Side-chain choices for a minibinder against a Mycolicibacterium antitoxin

A surface that mixes oily patches with charged side chains poses a chemical problem: a binder must shield the former from water without leaving the latter buried and unpartnered. Here that surface belongs to an antitoxin Xre/MbcA/ParS-like toxin-binding domain-containing protein from Mycolicibacterium, and the binder is a helical protein of 67 residues. All structures and outcomes below are computed predictions, and none comes from an assay.

Target sequence: MTAAHSHLVDVAQRIRESAAALGAALDAVDVYIEPSVARAVQAERNLYDRIDAEFGLLTSTEAGRRMGSKSTAPRNLAAAVRRDKALLAIARGRQTLFPGFQFGADGRPLPVIRALRELADEAGWSESAVVQWLCAPTTYLDELRPVDLLAGQPERVLDAARRAWSVRW

Starting binder: SEADEAMRTEMEETEEYLTNRLTELIFLSGSGEQRALFIRTRKQVAVMVAEFFRVYAAYMAEVAANQ

Predicted structure:
């Protein structure tokens, strides 16, 4: 182990300790949640449950294996592909989950995902906002869900996203 | 190595979790003082994890130069 590697390990350990202490403190924060906010949170949970039932919500390990990783750490592939903007992820608590609809028959992410991620970054949309938009009917696609066109008609999906995401709010 | 990449992935996940939790608390906060504290804390998380990524990048460059 080189001095540079030892330094890296030391920095990681200090971050782990600080993050654990901060996480515990944040979990203890007591805030009143208005009923309208509580309904919105429950609606999001219900949507993710439906996405899981219809398409699957894969763990990082499952996503890495779906893409063909034979590694003992398949989650590394999922993280790398996501960082390269070729995957969408959502968070449920401490879990990062990858919607199954974005993988083609060969296990590789659909090419349109990168284009959507790049457009979302320009428009200020989170990955979770993109996932939610993909799974709901939109007037830009005659009340079709973009997710249903994602593999077969990706240019229609991109055109709809460009129009829908240009609205500032 | 796989272990080094796993460490990178862990730091990304840690930052994402804390940032998401702090962003939620900012949204839920009723007034400026508490909100300002959470905003400062979110920035501090980003600074802390950025140190890891700078050290990681330097280490990986050193590994590449020695091949």
């Amino acid at each position: 182990m080189t001095a540079a590697h030892s330094h890296l390990v030391d920095v990681a350990q200090r971050i782990r300790e600080s993050a654990a202490a901060l996480g515990a403190a944040l979990d203890a924060v007591d805030v009143y949640i208005e009923p309208s906010v509580a309904r919105a949170v429950q609606a999001e949970r219900n949507l993710y449950d439906r996405i899981d039932a219809e398409f699957g919500l894969l763990t990082s390990t499952e996503a890495g294996r779906r893409m063909g990783s034979k590694s003992t750490a398949p989650r590394n592939l999922a993280a790398a592909v996501r960082r390269d903007k070729a995957l969408l992820a959502i968070a449920r608590g401490r879990q990062t989950l990858f919607p199954g609809f974005q993988f083609g028959a060969d296990g590789r992410p659909l090419p349109v995902i990168r284009a959507l991620r790049e457009l979302a970054d320009e428009a200020g949309w989170s990955e979770s906002a993109v996932v939610q938009w993909l799974c709901a009917p939109t007037t830009y696609l005659d009340e079709l869900r973009p997710v249903d066109l994602l593999a077969g008609q990706p240019e229609r999906v991109l055109d709809a996203a460009r129009r829908a995401w240009s609205v500032r709010w | 190595s796989e272990a080094d990449e796993a460490m990178r992935t862990e730091m990304e996940e840690t930052e994402e979790y804390l940032t998401n939790r702090l962003t939620e608390l900012i949204f839920l906060s009723g007034s400026g003082e508490q909100r300002a504290l959470f905003i400062r804390t979110r920035k501090q998380v980003a600074v802390m994890v950025a140190e890891f990524f700078r050290v990681y990048a330097a280490y990986m460059a050193e590994v590449a130069a020695n091949q």

Each mutant is made from the best design so far and compared with it, and every swap is in the binder.

1. How does the starting design fare with p.Glu2Thr and p.Glu12Thr? The mutant scores below it, and both swaps are dropped. In the binder's first helix, Glu2 hydrogen-bonds to target Ser71 and Thr72 and has a backbone hydrogen bond with target Asn76, while Glu12 forms a salt bridge with target Arg83. Neither threonine keeps a steady contact, probably because threonine is short and uncharged. Extra packing of binder Phe27 on target Ala40 and Val41 does not make up the difference.

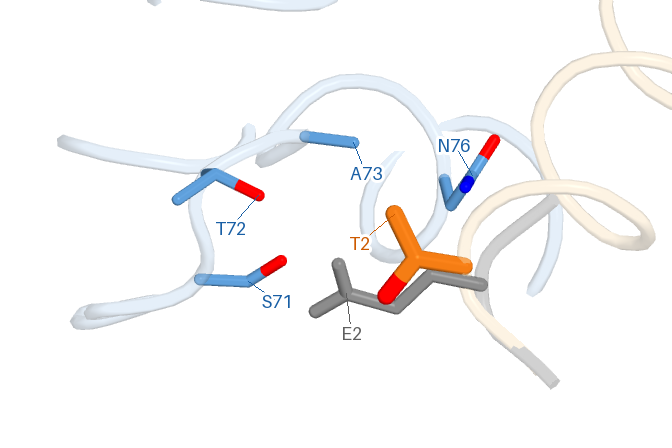
The p.Glu2Thr swap near target Ser71, Thr72 and Asn76, with the old side chain gray, the new one orange and target residues blue. The close-ups each come from a single predicted structure, whose polar contacts are dashed; the text counts only contacts that most of the models share.

2. What follows from p.Tyr17Trp and p.Phe27Tyr, both in the first helix? Predicted affinity is higher, and both swaps carry forward. Tyr17 hydrogen-bonds to target Asp27 and rests on target Gly93 and Arg94, whereas Trp17 gives up that bond and lies against target Gly23 and Arg94. Tyr27 only grazes target Val37, which Phe27 contacts more fully. The broader tryptophan ring may cover its site better, though neither swap is tested alone.

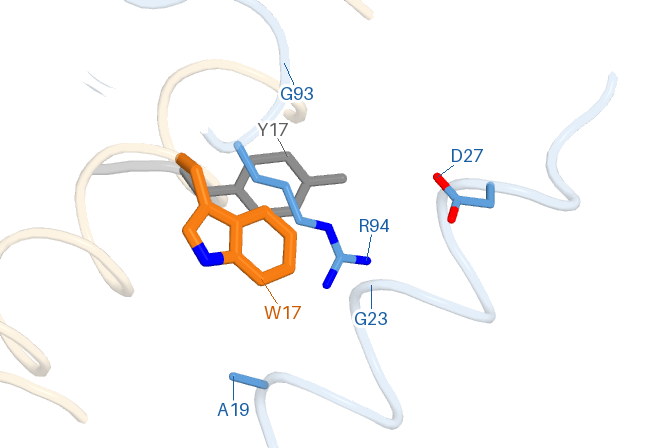
The p.Tyr17Trp swap with target Gly23, Asp27, Gly93 and Arg94.

3. Where does a mutant with p.Glu24Arg, p.Phe52Met and p.Glu62Gln rank? It ranks far lower and cannot be placed reliably on the target, so its contacts are unknown. Beforehand, binder Glu24 has no steady partner and Glu62 only brushes the target's N-terminus, but Phe52, in the second helix, nestles among target Leu8, Val11, Ala12 and Ile15. Replacing that rigid ring with a flexible chain is the likeliest cause, although the other swaps may contribute.

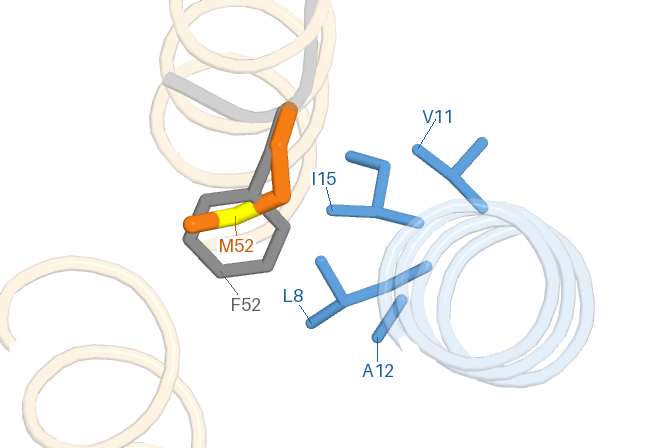
The p.Phe52Met swap with target Leu8, Val11, Ala12 and Ile15.

4. What do p.Ala6Glu and p.Met60Arg do together? This mutant outperforms the best design so far in silico and replaces it. Binder Glu6 keeps the backbone hydrogen bond that alanine makes with target Asn76 and adds a salt bridge to target Arg75. Binder position 60 has no lasting contact as either methionine or arginine. The new charge pair is a plausible reason for the gain, but an indirect effect of Arg60 remains possible.

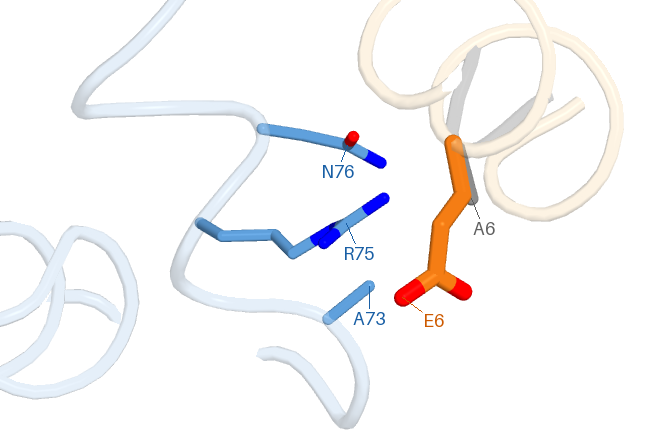
The p.Ala6Glu swap with target Ala73, Arg75 and Asn76.

5. How do p.Arg8Tyr and p.Glu12Asp affect predicted affinity? It is lower, and neither is kept. Binder Arg8 lies against target Arg83 despite their like charges, and tyrosine preserves the packing without the repulsion. Asp12, however, is one methylene shorter than glutamate and hardly reaches Arg83. The lost salt bridge may outweigh both that relief and new hydrogen bonds from binder Glu2 to the backbone of target Thr72 and Ala73.

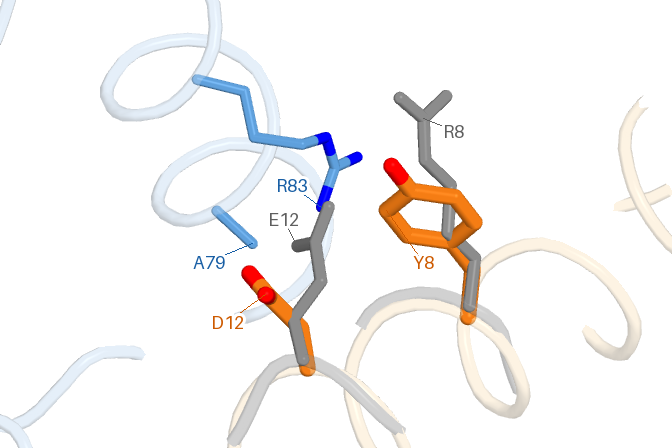
The p.Arg8Tyr and p.Glu12Asp swaps with target Ala79 and Arg83.

6. What happens with p.Tyr27Glu and p.Leu28Arg? The mutant underperforms in silico. In the best design so far, binder Tyr27 sits on target Val37, and Leu28 on target Val31, Ile33 and Val37. Glu27 finds no regular partner, and Arg28 retains only Ile33. These hydrocarbon side chains offer nothing to balance a charge, which probably makes the new pair a poor match.

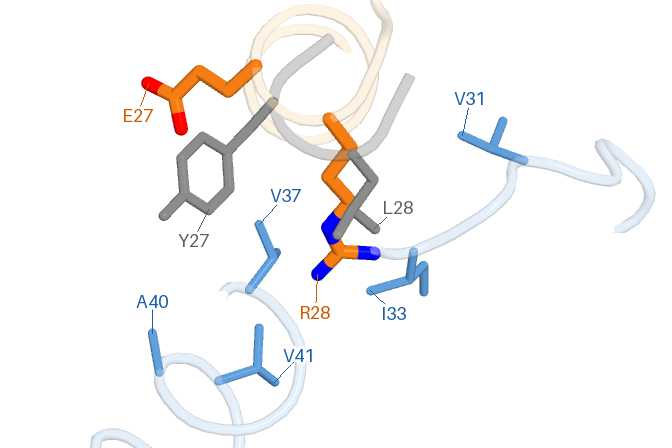
The p.Tyr27Glu and p.Leu28Arg swaps with target Val31, Ile33 and Val37.

7. And if p.Tyr27Glu comes with p.Trp17Glu? This mutant scores below the best design so far. Binder Glu17 leans on target Arg94 without forming a salt bridge and loses tryptophan's contact with target Gly23, while Glu27 scarcely meets target Val37. Binder Met7 also loses target Val9. Giving up both rings probably leaves too little surface covered, and a nearby arginine does not guarantee an acid a charge pair.

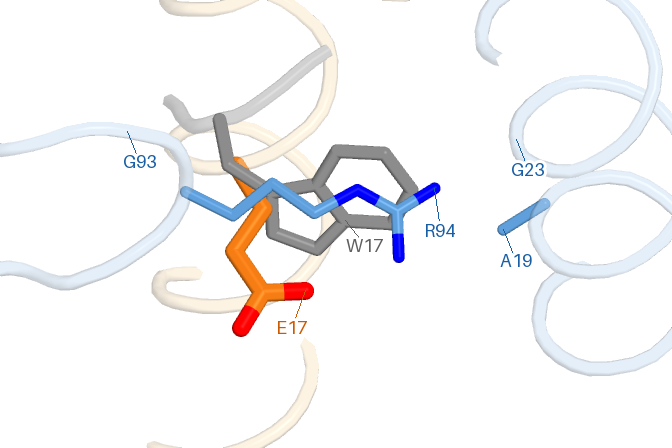
The p.Trp17Glu swap with target Gly23, Gly93 and Arg94.

8. How does the design respond to p.Glu10Asp and p.Phe52Trp? Predicted affinity is much lower. Binder position 10 trades its packing and salt bridge with target Arg16 for a bridge to target Arg75. Trp52 keeps phenylalanine's neighbors and adds a hydrogen bond to the backbone of target Leu8, yet binder Glu51 loses target Val11 and Arg14, and binder Leu28 loses target Val31. The bulkier ring may nudge the helices out of place, though the shortened acid could matter as much.

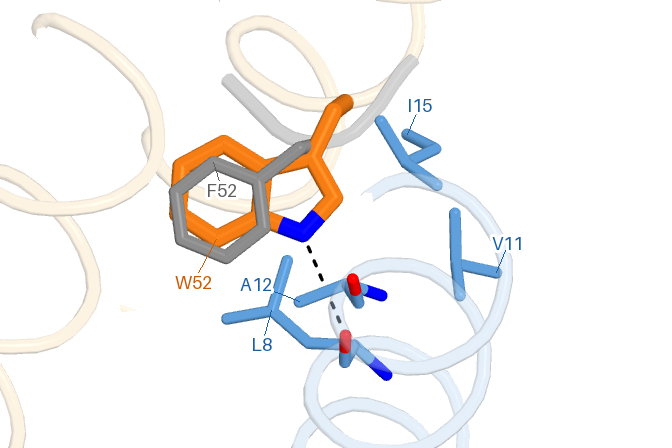
The p.Phe52Trp swap with target Leu8, Val11, Ala12 and Ile15.

9. What comes of p.Trp17Ile with p.Val45Leu? The mutant ranks far lower. Binder Ile17 keeps target Arg94 but not Gly23, and Leu45, in the second helix, loses valine's faint touch on target Leu22. Binder Leu18 and Leu28 shed contacts too, while binder Arg21 gains a bridge to target Asp27 but comes near the like charge of Arg94. Together with the glutamate mutant, this suggests that position 17 benefits from a broad ring, which a branched oily group cannot imitate.

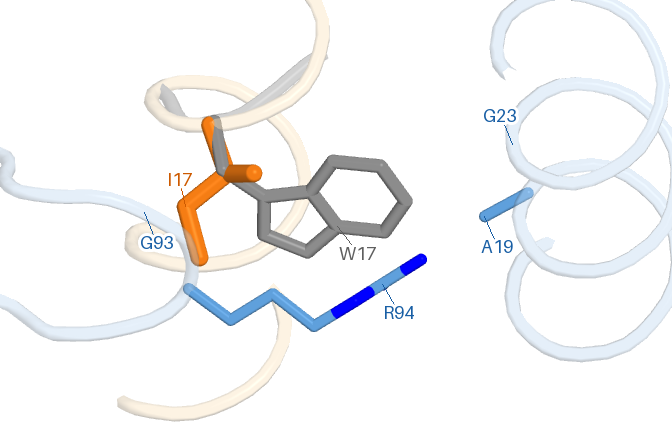
The p.Trp17Ile swap with target Gly23, Gly93 and Arg94.

10. How do p.Glu6Leu and p.Glu24Asp compare with the best design so far? The mutant ranks about level, and the swaps are not adopted. Binder Leu6 gives up the salt bridge to target Arg75 but settles against target Ala73, Arg75 and Asn76, keeping the backbone hydrogen bond. Neither acid at binder position 24 makes a steady contact. Good packing can apparently stand in for the charge pair at position 6.

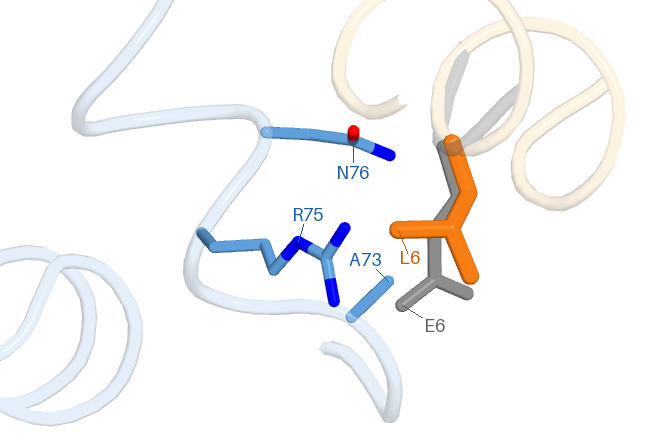
The p.Glu6Leu swap with target Ala73, Arg75 and Asn76.

11. What about p.Glu6Met with p.Tyr59His? Predicted affinity is lower. Binder Met6 touches only target Ala73, losing both the Arg75 bridge and the Asn76 hydrogen bond. Late in the second helix, His59 holds target His5 and Leu8 but lacks tyrosine's contact with target Ala4. Unlike leucine, methionine seems to offer little in exchange for the bridge, and the smaller ring may add to the cost.

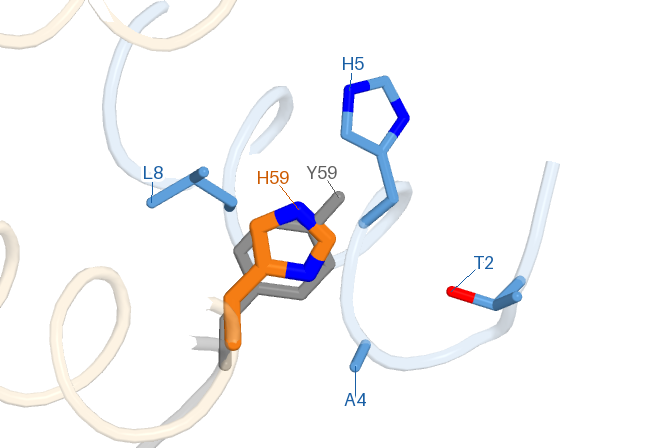
The p.Tyr59His swap with target Ala4, His5 and Leu8.

12. Where do p.Glu5Arg and p.Phe52Leu leave the design? It scores far below the best design so far. Binder Arg5 retains little of glutamate's packing on target Asn76 and brings positive charge toward an arginine-rich helix. Leu52 reaches target Ala12 and Ile15 but no longer Leu8 or Val11. Some contacts form elsewhere, but binder Asp4 loses its hydrogen bond to target His5, and binder Met7 loses Leu8. Leucine is probably too small to span this patch, although the charge reversal may share the blame.

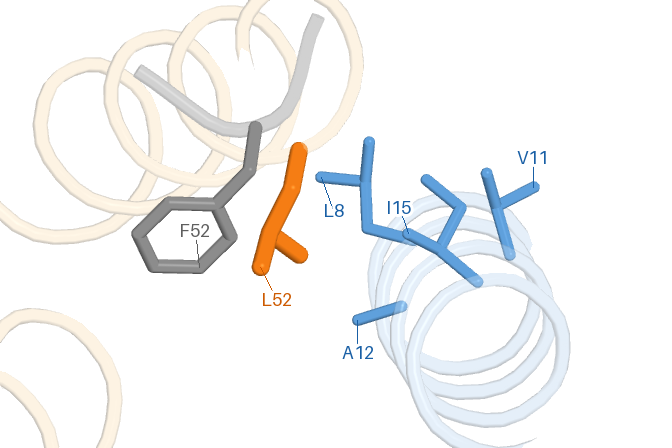
The p.Phe52Leu swap with target Leu8, Val11, Ala12 and Ile15.

13. What is the combined effect of p.Met11Ser, p.Glu12Asp and p.Tyr56Trp? The mutant underperforms badly in silico, and its position on the target is uncertain. Before the swaps, binder Met11 covers target Ala12 and Ile15, Glu12 pairs with target Arg83, and Tyr56 rests on target Leu8. Serine removes oily surface, aspartate shortens the acid's reach and tryptophan adds bulk, so any of them could be responsible.

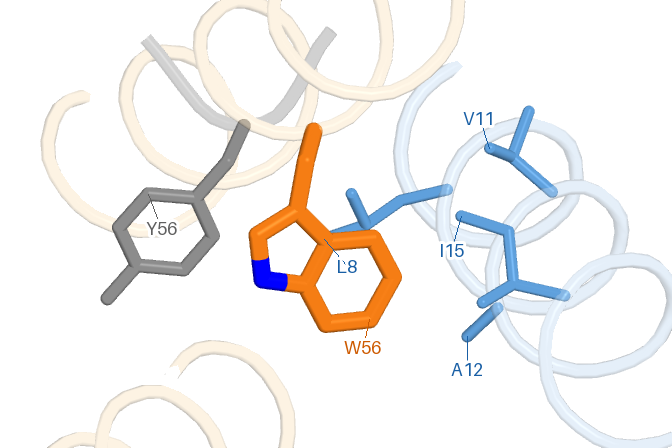
The p.Tyr56Trp swap, laid onto the earlier design's pose, with target Leu8, Val11, Ala12 and Ile15.

14. How does a mutant carrying p.Glu2Arg and p.Leu22Lys score? It falls far below the best design so far, with no trustworthy binding arrangement. Binder Glu2 ordinarily hydrogen-bonds to target Ser71 and Thr72, and arginine cannot accept hydrogen bonds as a carboxylate does. Binder Leu22 ordinarily meets target Leu26, where lysine would put a charge beside hydrocarbon. Either mismatch could explain the result.

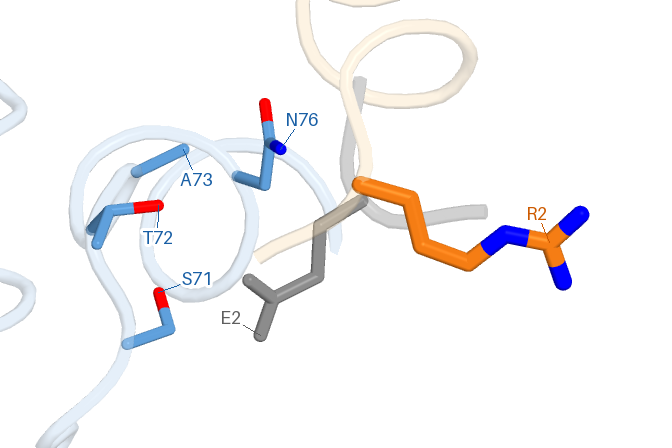
The p.Glu2Arg swap with target Ser71, Thr72 and Asn76.

15. What results from p.Glu16Ala and p.Leu18Pro? Predicted affinity is far lower, and the modelled complex is too uncertain to interpret. Alanine cannot reproduce the salt bridge from binder Glu16 to target Arg82. Proline replaces a leucine that sits on target Ala19 and Leu22, and because it lacks a backbone NH, it may also kink the binder's first helix.

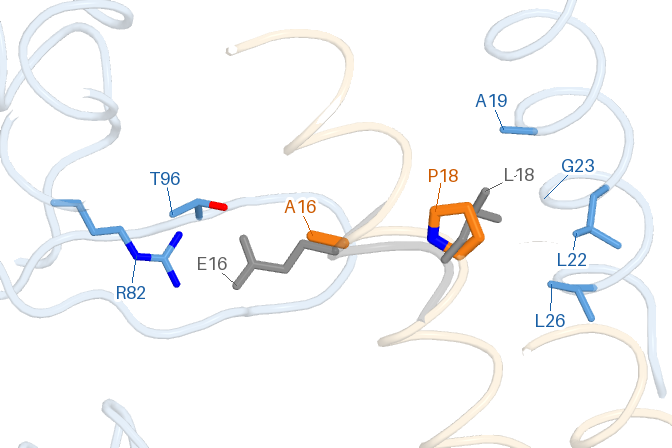
The p.Glu16Ala and p.Leu18Pro swaps with target Ala19, Leu22 and Arg82.

16. How do p.Glu13Leu, p.Thr14Glu and p.Val55Ala fare together? The mutant ranks higher, and all three are kept. Binder Leu13 exchanges a salt bridge with target Arg75 for packing on target Thr96. Binder Glu14 forms a bridge to target Arg94, whereas threonine merely skims target Ala19. Binder Ala55 keeps target Leu8 but loses His7. Elsewhere, binder Glu62 gains a hydrogen bond to target Thr2, and Trp17 leaves target Gly23. With binder Glu6 still serving Arg75, moving an acid to Arg94 may distribute the charge pairs better, though no swap can be credited alone.

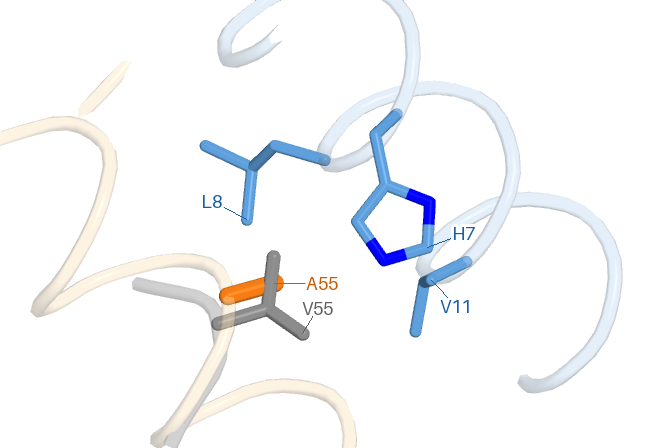
The p.Val55Ala swap with target His7, Leu8 and Val11.

This last mutant is the best overall. It ranks far higher than the starting design and has a confidently predicted interface. It carries p.Ala6Glu, p.Glu13Leu, p.Thr14Glu, p.Tyr17Trp, p.Phe27Tyr, p.Val55Ala and p.Met60Arg.

Final binder: SEADEEMRTEMELEEEWLTNRLTELIYLSGSGEQRALFIRTRKQVAVMVAEFFRAYAAYRAEVAANQ

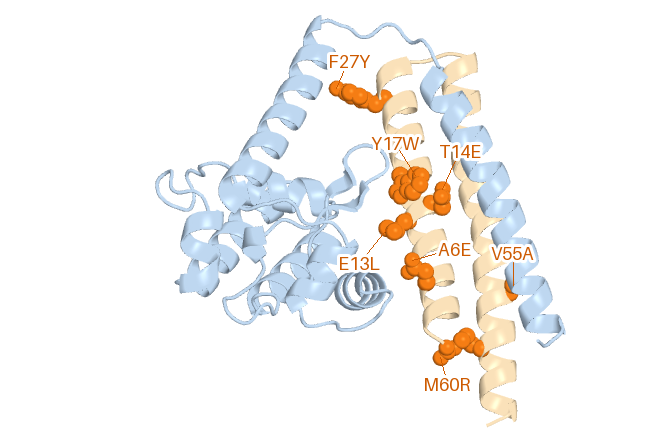
The whole final complex, with the target pale blue, the binder pale orange and side chains that differ from the start as orange spheres.

What does this target want from a binder? Because the swaps come in groups, each preference is an inference. Along the target's oily stretch from Leu8 to Leu26, the predictions favor phenylalanine at binder position 52, supported by Met7, Met11, Leu18, Leu22, Tyr56 and Tyr59, while position 55 can be small. They also favor a broad ring at binder position 17, against target Arg94, and uncharged bulk at 27 and 28, near target Val37 and Ile33.

On the polar side, the predictions favor glutamate's reach and charge: binder Glu2 for target Ser71 and Thr72, Glu10 for Arg16, Glu12 for Arg83, Glu14 for Arg94 and Glu16 for Arg82. Binder position 6 appears to accept either glutamate or leucine beside target Arg75. The changes to avoid, as modelled, are shortening the acids that pair with arginines, putting positive charge at binder positions 2 or 5, placing charges on oily patches, replacing Phe52 and introducing proline into the first helix.